User: The target is a DUF2314 domain-containing protein from Agrilactobacillus.

Target sequence: MAYTLLNRTTLEKADHPSELQLATIDDKMTMVKLGFKAADGSLERMWVKVEAINGDQYRGKLINIPDRIEGLSEGDELNFTKDNIIAINNPQITYECKCADA

Starting nanobody, numbered sequentially: QVQLQESGGGLVQPGGSLRLSCIASGRTSSIESMGWFRQVPGKERTFVSGIDFGRGILYYVNSVKGRFTISRDRAKNTVYLQMNSLKPEDTAVYYCAAVLRGETSFYWGQGTQVTVSS

Structure prediction before any mutation:
Amino acid sequence: MAYTLLNRTTLEKADHPSELQLATIDDKMTMVKLGFKAADGSLERMWVKVEAINGDQYRGKLINIPDRIEGLSEGDELNFTKDNIIAINNPQITYECKCADA
Amino acid sequence: QVQLQESGGGLVQPGGSLRLSCIASGRTSSIESMGWFRQVPGKERTFVSGIDFGRGILYYVNSVKGRFTISRDRAKNTVYLQMNSLKPEDTAVYYCAAVLRGETSFYWGQGTQVTVSS
């Protein structure tokens, strides 16, 4: 196997998406970041365009060019789970800092 | 272990305003975040707005940004959605949702109907 996917539960809580953030994922414009651990132990954090969602199961297309992973290319389709998602970019969601507490 | 009750829905003309309220009861000190979703018959619920209490971040879907404002009254365990400049496409059942610390699924209210008719 040329790589494995990092599980977000091995990260500090502040370093991975909250459940509210995960609930914003759609299969139209959302990209998610996954951690690809290569056979040599190196880690590549790359973006995947989400194409399909079935419960906690996702399918998407890799949009970065891998550096160290043989057999994986930009545009390849892959399957992953909610636990593999370490960051989210949905251009349809705007966030604001709550600088003054209510 | 948390109960959510929405109120404030109704019928309004385009350009009008409504304020939705969601009162939480039960294990409210464990709530990590709260938000609003909406659902049109025959479609899945979609995200509208949310508050991440720990990070202090507010979230809005772009179609409501600048028109809707989410806010919290911690003392009343209540989250509000102020909806201004309402449009017919905002017509939906609005659901309040909460996530408790350490849990991975939402608690949901019963929903409140918002109808914007031209």
């Amino acid at each position: 196997m040329a790589y494995t996917l990092l599980n977000r539960t091995t990260l500090e809580k502040a370093d991975h998406p909250s459940e509210l953030q995960l609930a914003t994922i759609d299969d139209k414009m959302t990209m998610v970041k996954l951690g690809f651990k290569a056979a040599d132990g190196s880690l590549e954090r790359m973006w995947v365009k989400v194409e399909a969602i079935n419960g906690d199961q996702y399918r998407g297309k890799l949009i970065n060019i891998p550096d160290r992973i043989e057999g994986l290319s930009e545009g390849d389709e892959l399957n992953f789970t909610k636990d593999n998602i370490i960051a989210i970019n949905n251009p349809q969601i705007t966030y604001e800092c709550k600088c003054a507490d209510a | 272990q948390v109960q959510l009750q929405e109120s404030g829905g109704g019928l309004v003309q385009p350009g009008g305003s409504l304020r939705l309220s969601c009162i939480a009861s039960g294990r409210t000190s464990s709530i990590e975040s709260m938000g609003w979703f909406r659902q049109v018959p025959g479609k899945e619920r979609t995200f509208v707005s949310g508050i991440d209490f720990g990070r202090g971040i507010l979230y809005y879907v772009n179609s409501v940004k600048g028109r809707f404002t989410i806010s919290r009254d911690r003392a009343k365990n209540t989250v509000y959605l102020q909806m201004n400049s309402l449009k017919p496409e905002d017509t939906a059942v609005y659901y309040c949702a909460a996530v408790l610390r350490g849990e991975t699924s939402f608690y949901w209210g019963q929903g409140t109907q918002v109808t914007v008719s031209s």

Reply: All structures and outcomes here are computed predictions, and none is an experimental measurement.

User: What do Val99→Ile and Glu103→Ala do in the nanobody's CDR3?

Reply: Val99 rests against the target's Glu19, which Glu103 only grazes. Computed binding stays about level, so the starting design remains the baseline. Both replacements meet Glu19 much as before, while the binder's Thr104 loses its contact there. The extra carbon of isoleucine seems to find nothing new to cover.

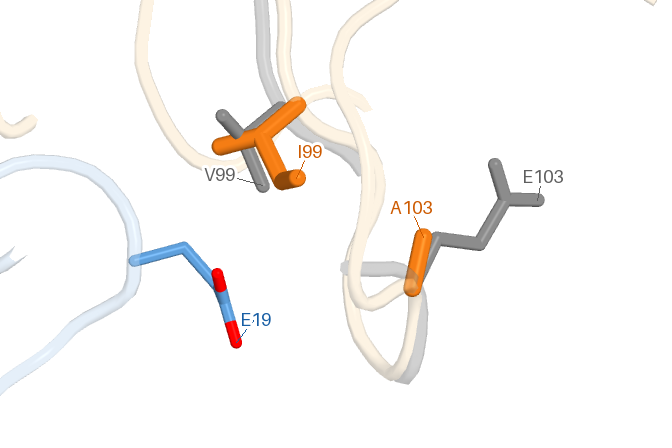
Val99→Ile and Glu103→Ala near Glu19, with old side chains in gray, new ones in orange and target residues in blue. These views use one predicted model apiece and draw its polar contacts as dashes; a bond that most other predictions lack is treated as absent in the text.

User: How about Met34→Val in CDR1 with Leu58→Met in CDR2?

Reply: Met34 brushes the target's Leu20. Leu58 makes a backbone hydrogen bond with the target's Glu96 and lies against its Lys98. Computed binding goes up, and this mutant becomes the baseline. Val34 remains peripheral and the binder's Arg55 loses a hydrogen bond to the target's His16 backbone, but Met58 keeps its backbone bond and now lies along both Glu96 and Lys98. Flexible methionine may fit their side-chain carbons better, though neither mutation is tested alone.

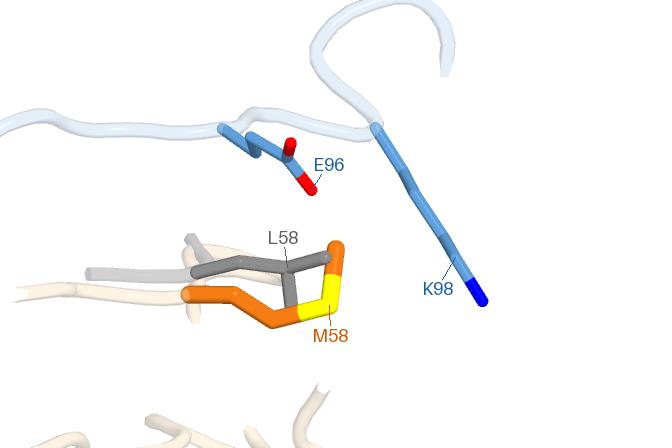
Leu58→Met beside the target's Glu96 and Lys98.

User: What if Ile57→Arg comes with Thr104→Arg?

Reply: Ile57 sits against the target's Tyr95 and Cys97, while Thr104 touches its Glu19 and hydrogen-bonds through the backbone to its Lys82. Predicted affinity hardly moves, and neither mutation is kept. Arg57 makes only glancing contact, and the binder's Gly56 loses its backbone bond to the target's Lys98. Arg104 gains a salt bridge with the target's Asp83 but approaches the positive Arg8 and Lys82, so gains and losses may cancel.

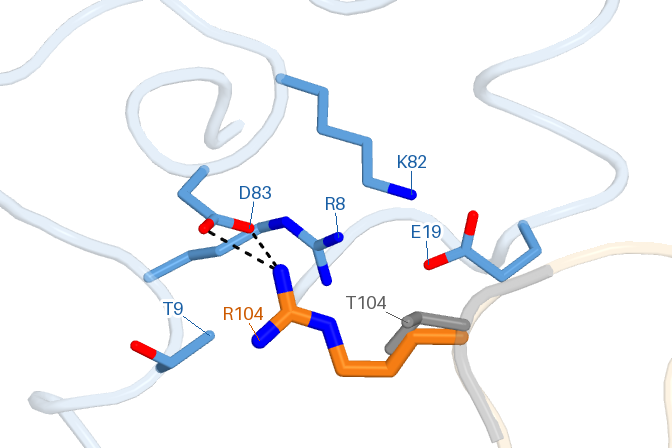
Thr104→Arg among the target's Arg8, Glu19, Lys82 and Asp83.

User: What happens with Asp52→Gly, Ile57→Ser and Tyr59→Leu, all in CDR2?

Reply: On the target, Asp52 skims Leu20, Ile57 meets Tyr95 and Cys97, and Tyr59 spans Leu20, Gln21, Ile93 and Tyr95. The combination is expected to reduce affinity. Gly52 has no stable contact, Ser57 gives up Cys97, Leu59 gives up Gln21, and the Gly56 backbone bond disappears. Smaller side chains may leave the loop less supported, but the blame cannot be divided.

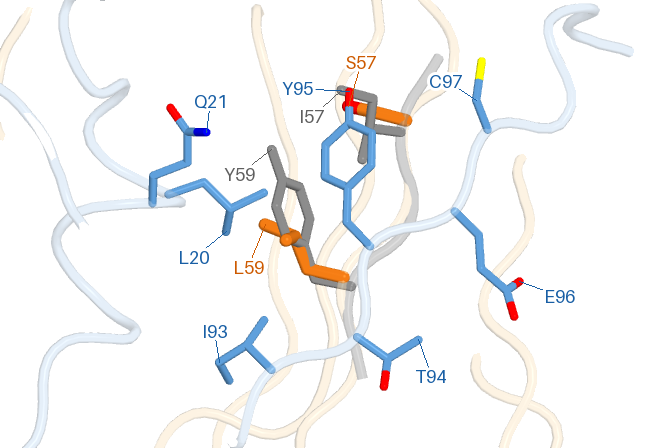
Tyr59→Leu and Ile57→Ser with the target's Leu20, Gln21, Ile93, Tyr95 and Cys97.

User: And Val99→Pro on its own?

Reply: Val99 leans on the target's Glu19. With proline, computed binding goes down. Pro99 still reaches Glu19, and the binder's Phe106 gains contact with it, so the contacts do not explain the drop. Proline may constrain the CDR3 backbone unfavorably.

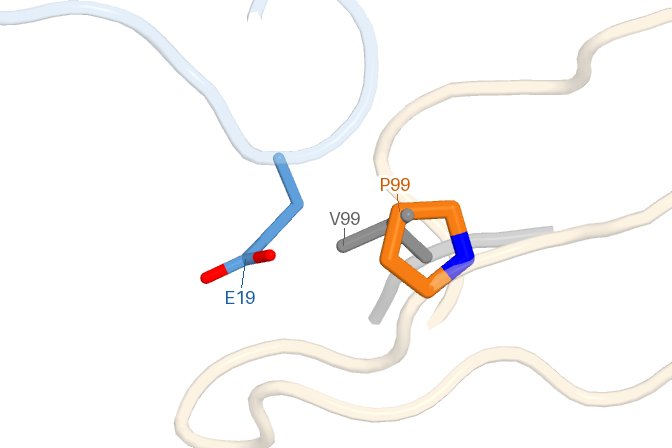
Val99→Pro next to the target's Glu19.

User: What about Gly50→Val, Tyr59→Gln and Thr104→Asp together?

Reply: Gly50 lies at the edge of the target's Leu20, Tyr59 covers the patch around Leu20 and Tyr95, and Thr104 meets Glu19 and Lys82. Computed binding falls sharply, with no reliable placement of the nanobody. Crowding at 50, polarity at 59 or a negative charge near the target's Glu19 could each contribute.

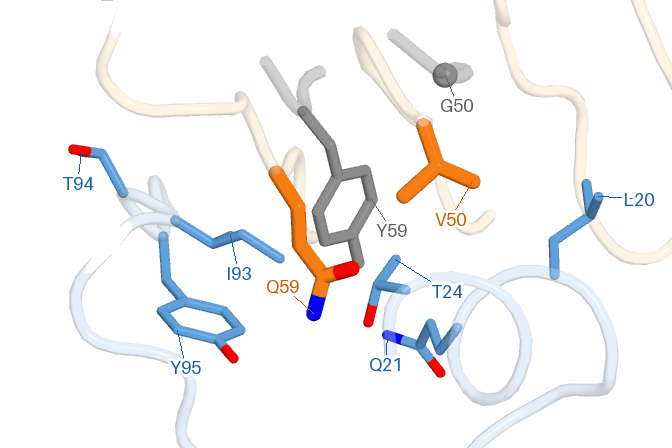
Tyr59→Gln and Gly50→Val with the target's Leu20, Gln21, Ile93 and Tyr95.

User: How does Gly35→Asp in CDR1 fare?

Reply: Gly35 makes only slight contact with the target's Leu20. The mutation is expected to reduce affinity greatly, and the complex has no dependable predicted arrangement. Aspartate probably forces bulk and charge into a tight space beside a hydrophobic residue, and it might also disturb the nanobody's fold.

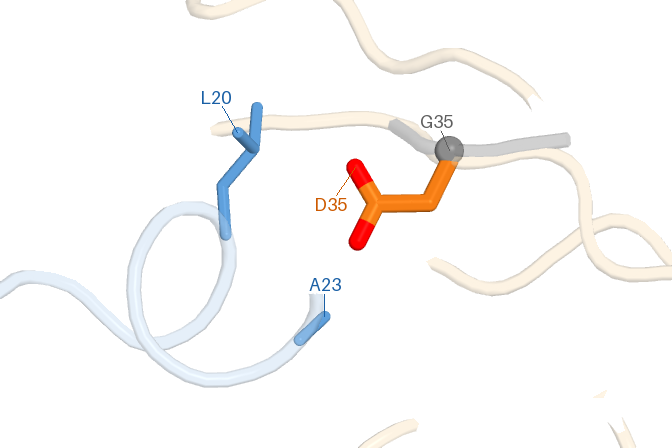
Gly35→Asp near the target's Leu20 and Ala23.

User: Does Arg101→Tyr in CDR3 change anything?

Reply: Arg101 has no lasting contact with the target. Computed binding is essentially unchanged, and the baseline stands. Tyrosine finds no stable partner either, which suggests this position lies outside the interface.

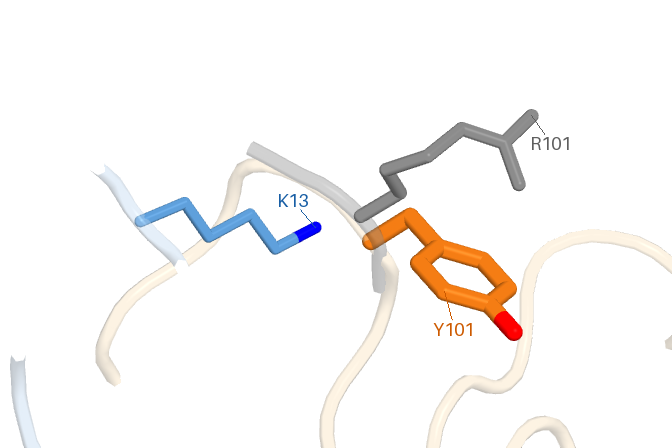
Arg101→Tyr and the target's Lys13.

User: Suppose Gly35→Asp is combined with Gly102→Val and Phe106→Tyr in CDR3?

Reply: Gly35 borders the target's Leu20, Gly102 has no regular partner, and Phe106 rests on the target's Ala23. Predicted affinity drops steeply, again without a trustworthy docked structure. Asp35 does this by itself, so the mutant says little about the other two mutations.

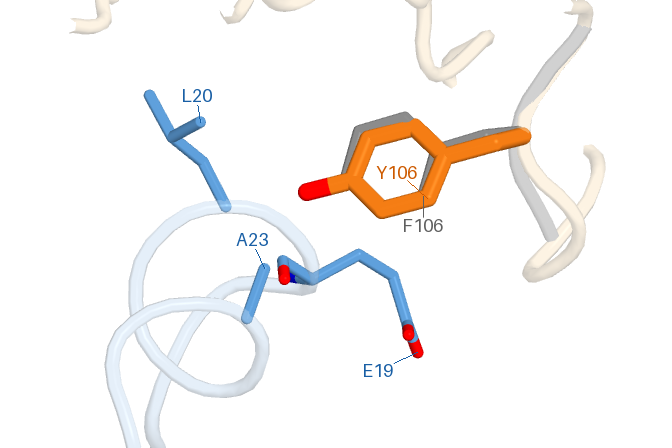
Phe106→Tyr, laid onto the baseline's pose, with the target's Glu19, Leu20 and Ala23.

User: What does Tyr59→Asp do alone?

Reply: Tyr59 bridges the target's helical Leu20 and Gln21 and its strand residues Ile93 and Tyr95. Computed binding goes down. Asp59 retains only Tyr95, and the binder's Ile57 loses its own contact with that residue. Some contacts form elsewhere, including the binder's Phe37 with Leu20, but a short, charged side chain probably suits this largely nonpolar patch poorly.

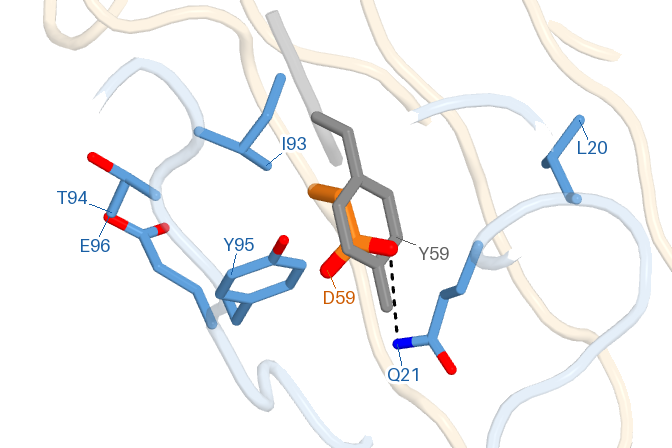
Tyr59→Asp with the target's Leu20, Gln21, Ile93 and Tyr95.

User: And Thr104→Ala?

Reply: Thr104 contacts the target's Glu19 and bonds through its backbone to the target's Lys82. Alanine leaves predicted affinity about where it was and is not kept. The Glu19 contact goes while the backbone bond survives, so the threonine side chain appears to contribute little.

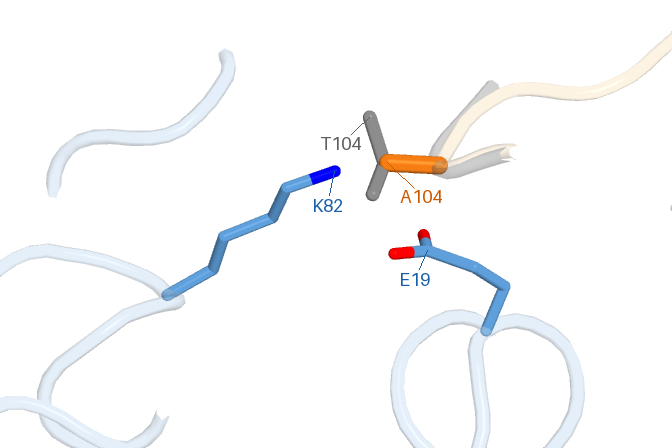
Thr104→Ala beside the target's Glu19 and Lys82.

User: What comes of Phe106→Thr?

Reply: Phe106 lies against Ala23 on the target's helix. A large fall in computed binding follows. Thr106 holds no steady contact, and the binder's Thr104 loses its bond to the target's Lys82. The ring likely provides hydrophobic reach and helps position CDR3, which small, polar threonine cannot do.

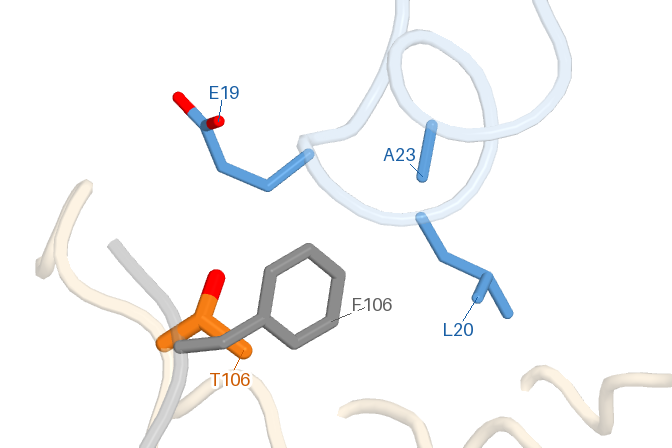
Phe106→Thr with the target's Glu19, Leu20 and Ala23.

User: How about Gly56→Arg in CDR2?

Reply: Gly56 pairs backbone to backbone with the target's Lys98. The prediction shows no real change in affinity, so glycine stays. Arg56 preserves the bond and adds side-chain contact with Lys98. The backbone pairing seems to matter more than the side chain here.

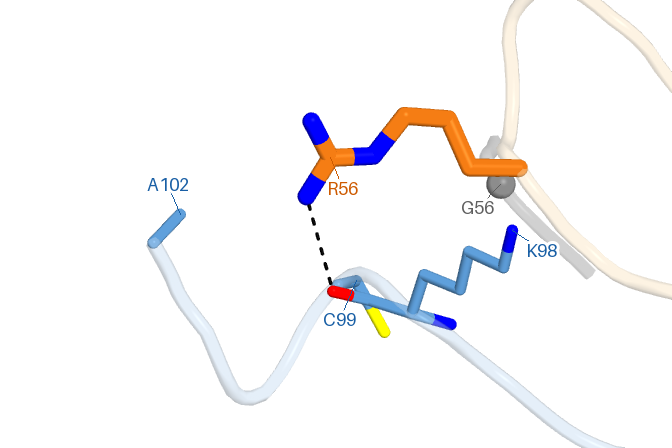
Gly56→Arg near the target's Lys98, Cys99 and Ala102.

User: What about Tyr59→Lys?

Reply: Tyr59 sits among the target's Leu20, Gln21, Ile93 and Tyr95. Lysine is expected to reduce affinity severely, and no convincing complex emerges. As with aspartate, the likely cost is placing a charge where it is partly shielded from water.

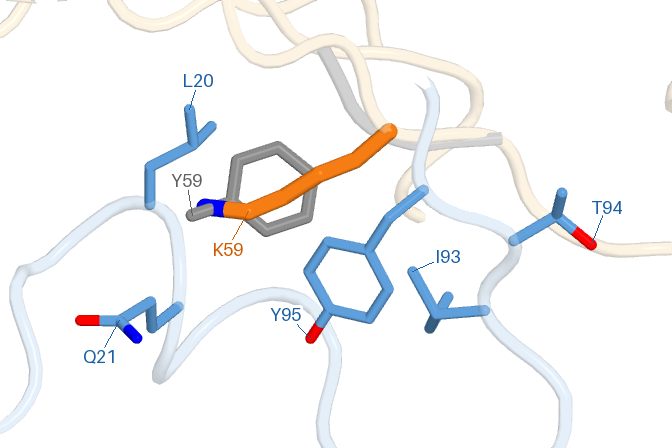
Tyr59→Lys among the target's Leu20, Gln21, Ile93 and Tyr95.

User: What happens with Arg55→Gln in CDR2, plus Thr104→Tyr and Ser105→Arg in CDR3?

Reply: Arg55 grazes the target's Gln21, Thr104 meets its Glu19 and Lys82, and Ser105 has no consistent contact. This set is expected to enhance affinity and becomes the baseline. Tyr104 keeps the Lys82 backbone bond and spreads over the target's Arg8, Thr9 and Glu19, while the binder's Phe106 also gains Glu19. Gln55 and Arg105 touch the target only lightly. The broad tyrosine ring is a plausible cause, but no mutant isolates it.

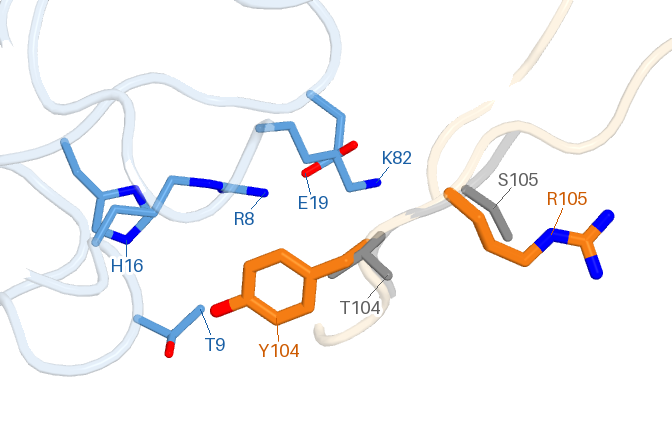
Thr104→Tyr and Ser105→Arg with the target's Arg8, Thr9, Glu19 and Lys82.

User: And Tyr59→Arg with Arg105→Lys?

Reply: In this baseline Tyr59 covers its usual patch and hydrogen-bonds to the target's Gln21, while Arg105 skims the target's Glu19 and Lys82. Computed binding goes down. Arg59 loses Leu20 and the hydrogen bond, and Lys105 stays marginal. Despite some new packing elsewhere, the binder's framework Lys65 loses its salt bridge with the target's Glu96. Charge at 59 is the likelier cause, given the aspartate and lysine results, although both mutations could contribute.

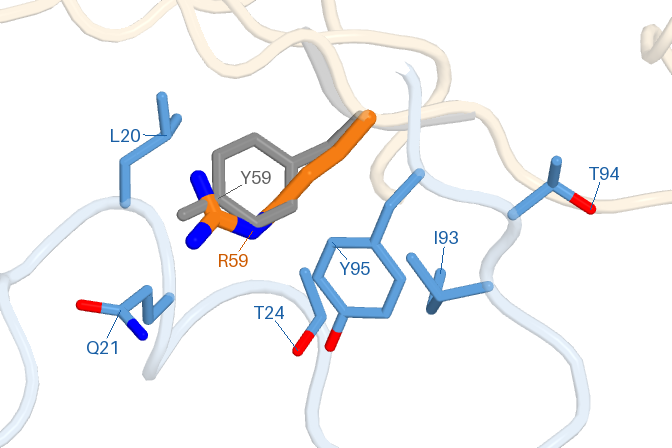
Tyr59→Arg with the target's Leu20, Gln21, Ile93 and Tyr95.

User: What does Tyr59→Ile do?

Reply: Tyr59 touches the target's Leu20, Ile93 and Tyr95 and hydrogen-bonds to its Gln21. Computed binding goes up, making this the baseline. Ile59 keeps just Leu20 and Tyr95, so the contacts alone do not explain the gain. A compact, branched hydrophobic side chain may fit better between helix and strand. The earlier leucine mutant carried two other mutations, so it is not a fair comparison.

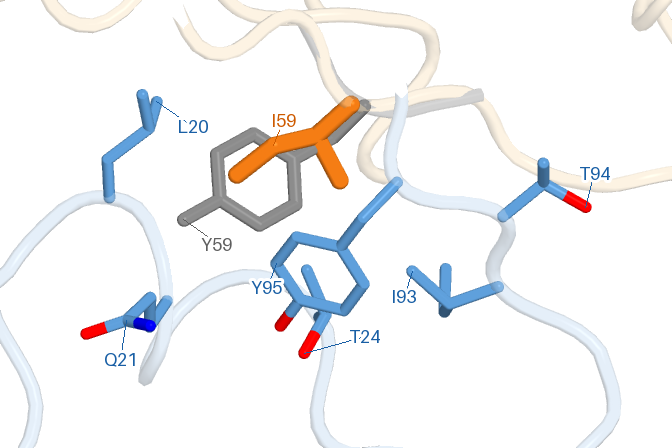
Tyr59→Ile with the target's Leu20, Gln21, Ile93 and Tyr95.

User: And Phe106→Leu?

Reply: Phe106 now lies across the target's Glu19, Leu20 and Ala23. Leucine is expected to reduce affinity, so phenylalanine stays. Leu106 only brushes Glu19 and Ala23, and the binder's Phe47 loses contact with Ala23 too. Together with the threonine result, this suggests that the position needs a ring's size and shape as well as hydrophobicity.

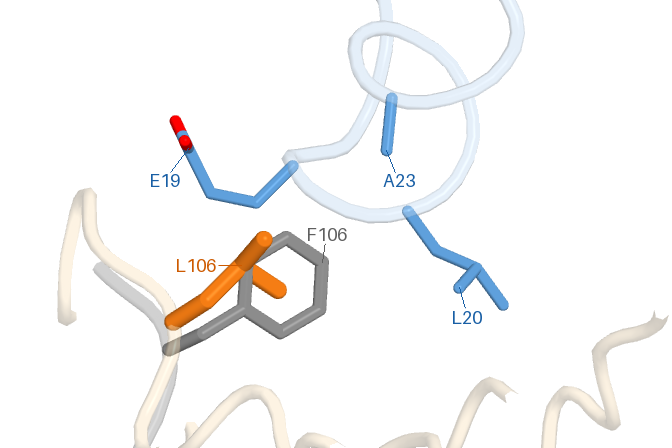
Phe106→Leu against the target's Glu19, Leu20 and Ala23.

User: Which design is best overall?

Reply: It carries Met34→Val, Arg55→Gln, Leu58→Met, Tyr59→Ile, Thr104→Tyr and Ser105→Arg. Its computed binding is far above that of the starting design, and its interface is predicted with confidence.

Final sequence: QVQLQESGGGLVQPGGSLRLSCIASGRTSSIESVGWFRQVPGKERTFVSGIDFGQGIMIYVNSVKGRFTISRDRAKNTVYLQMNSLKPEDTAVYYCAAVLRGEYRFYWGQGTQVTVSS

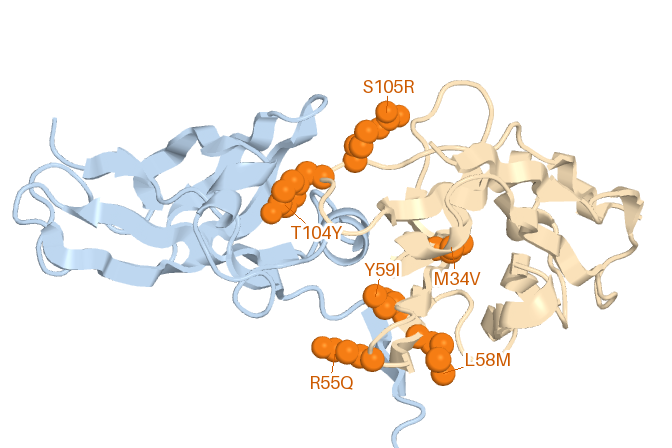
The whole final complex, with the target in pale blue, the binder in pale orange and side chains that differ from the start as orange spheres.

User: What does this target want from a binder?

Reply: The predictions favor a binder that engages two neighboring surfaces. Along the target's Gln92 to Lys98 stretch, the binder's Gly56, Met58, Tyr60 and Asn62 make backbone hydrogen bonds, and Lys65 forms a salt bridge with Glu96. Methionine at 58 adds side-chain packing there. Over the target's helix from Glu19 to Thr24, the binder's Phe37, Phe47 and Phe106 supply aromatic cover. Of these framework residues, none is tested by mutation.

The clearest preferences are for isoleucine at binder position 59, between the target's Leu20 and Tyr95, and phenylalanine at 106. Tyrosine at 104, reaching the target's Arg8 and Thr9, is promising, though like Met58 it arrives with other mutations. Positions 56 and 101 tolerate the substitutions tried. The predictions argue against charge at 59, aspartate in place of Gly35, proline at 99 and smaller side chains at 106.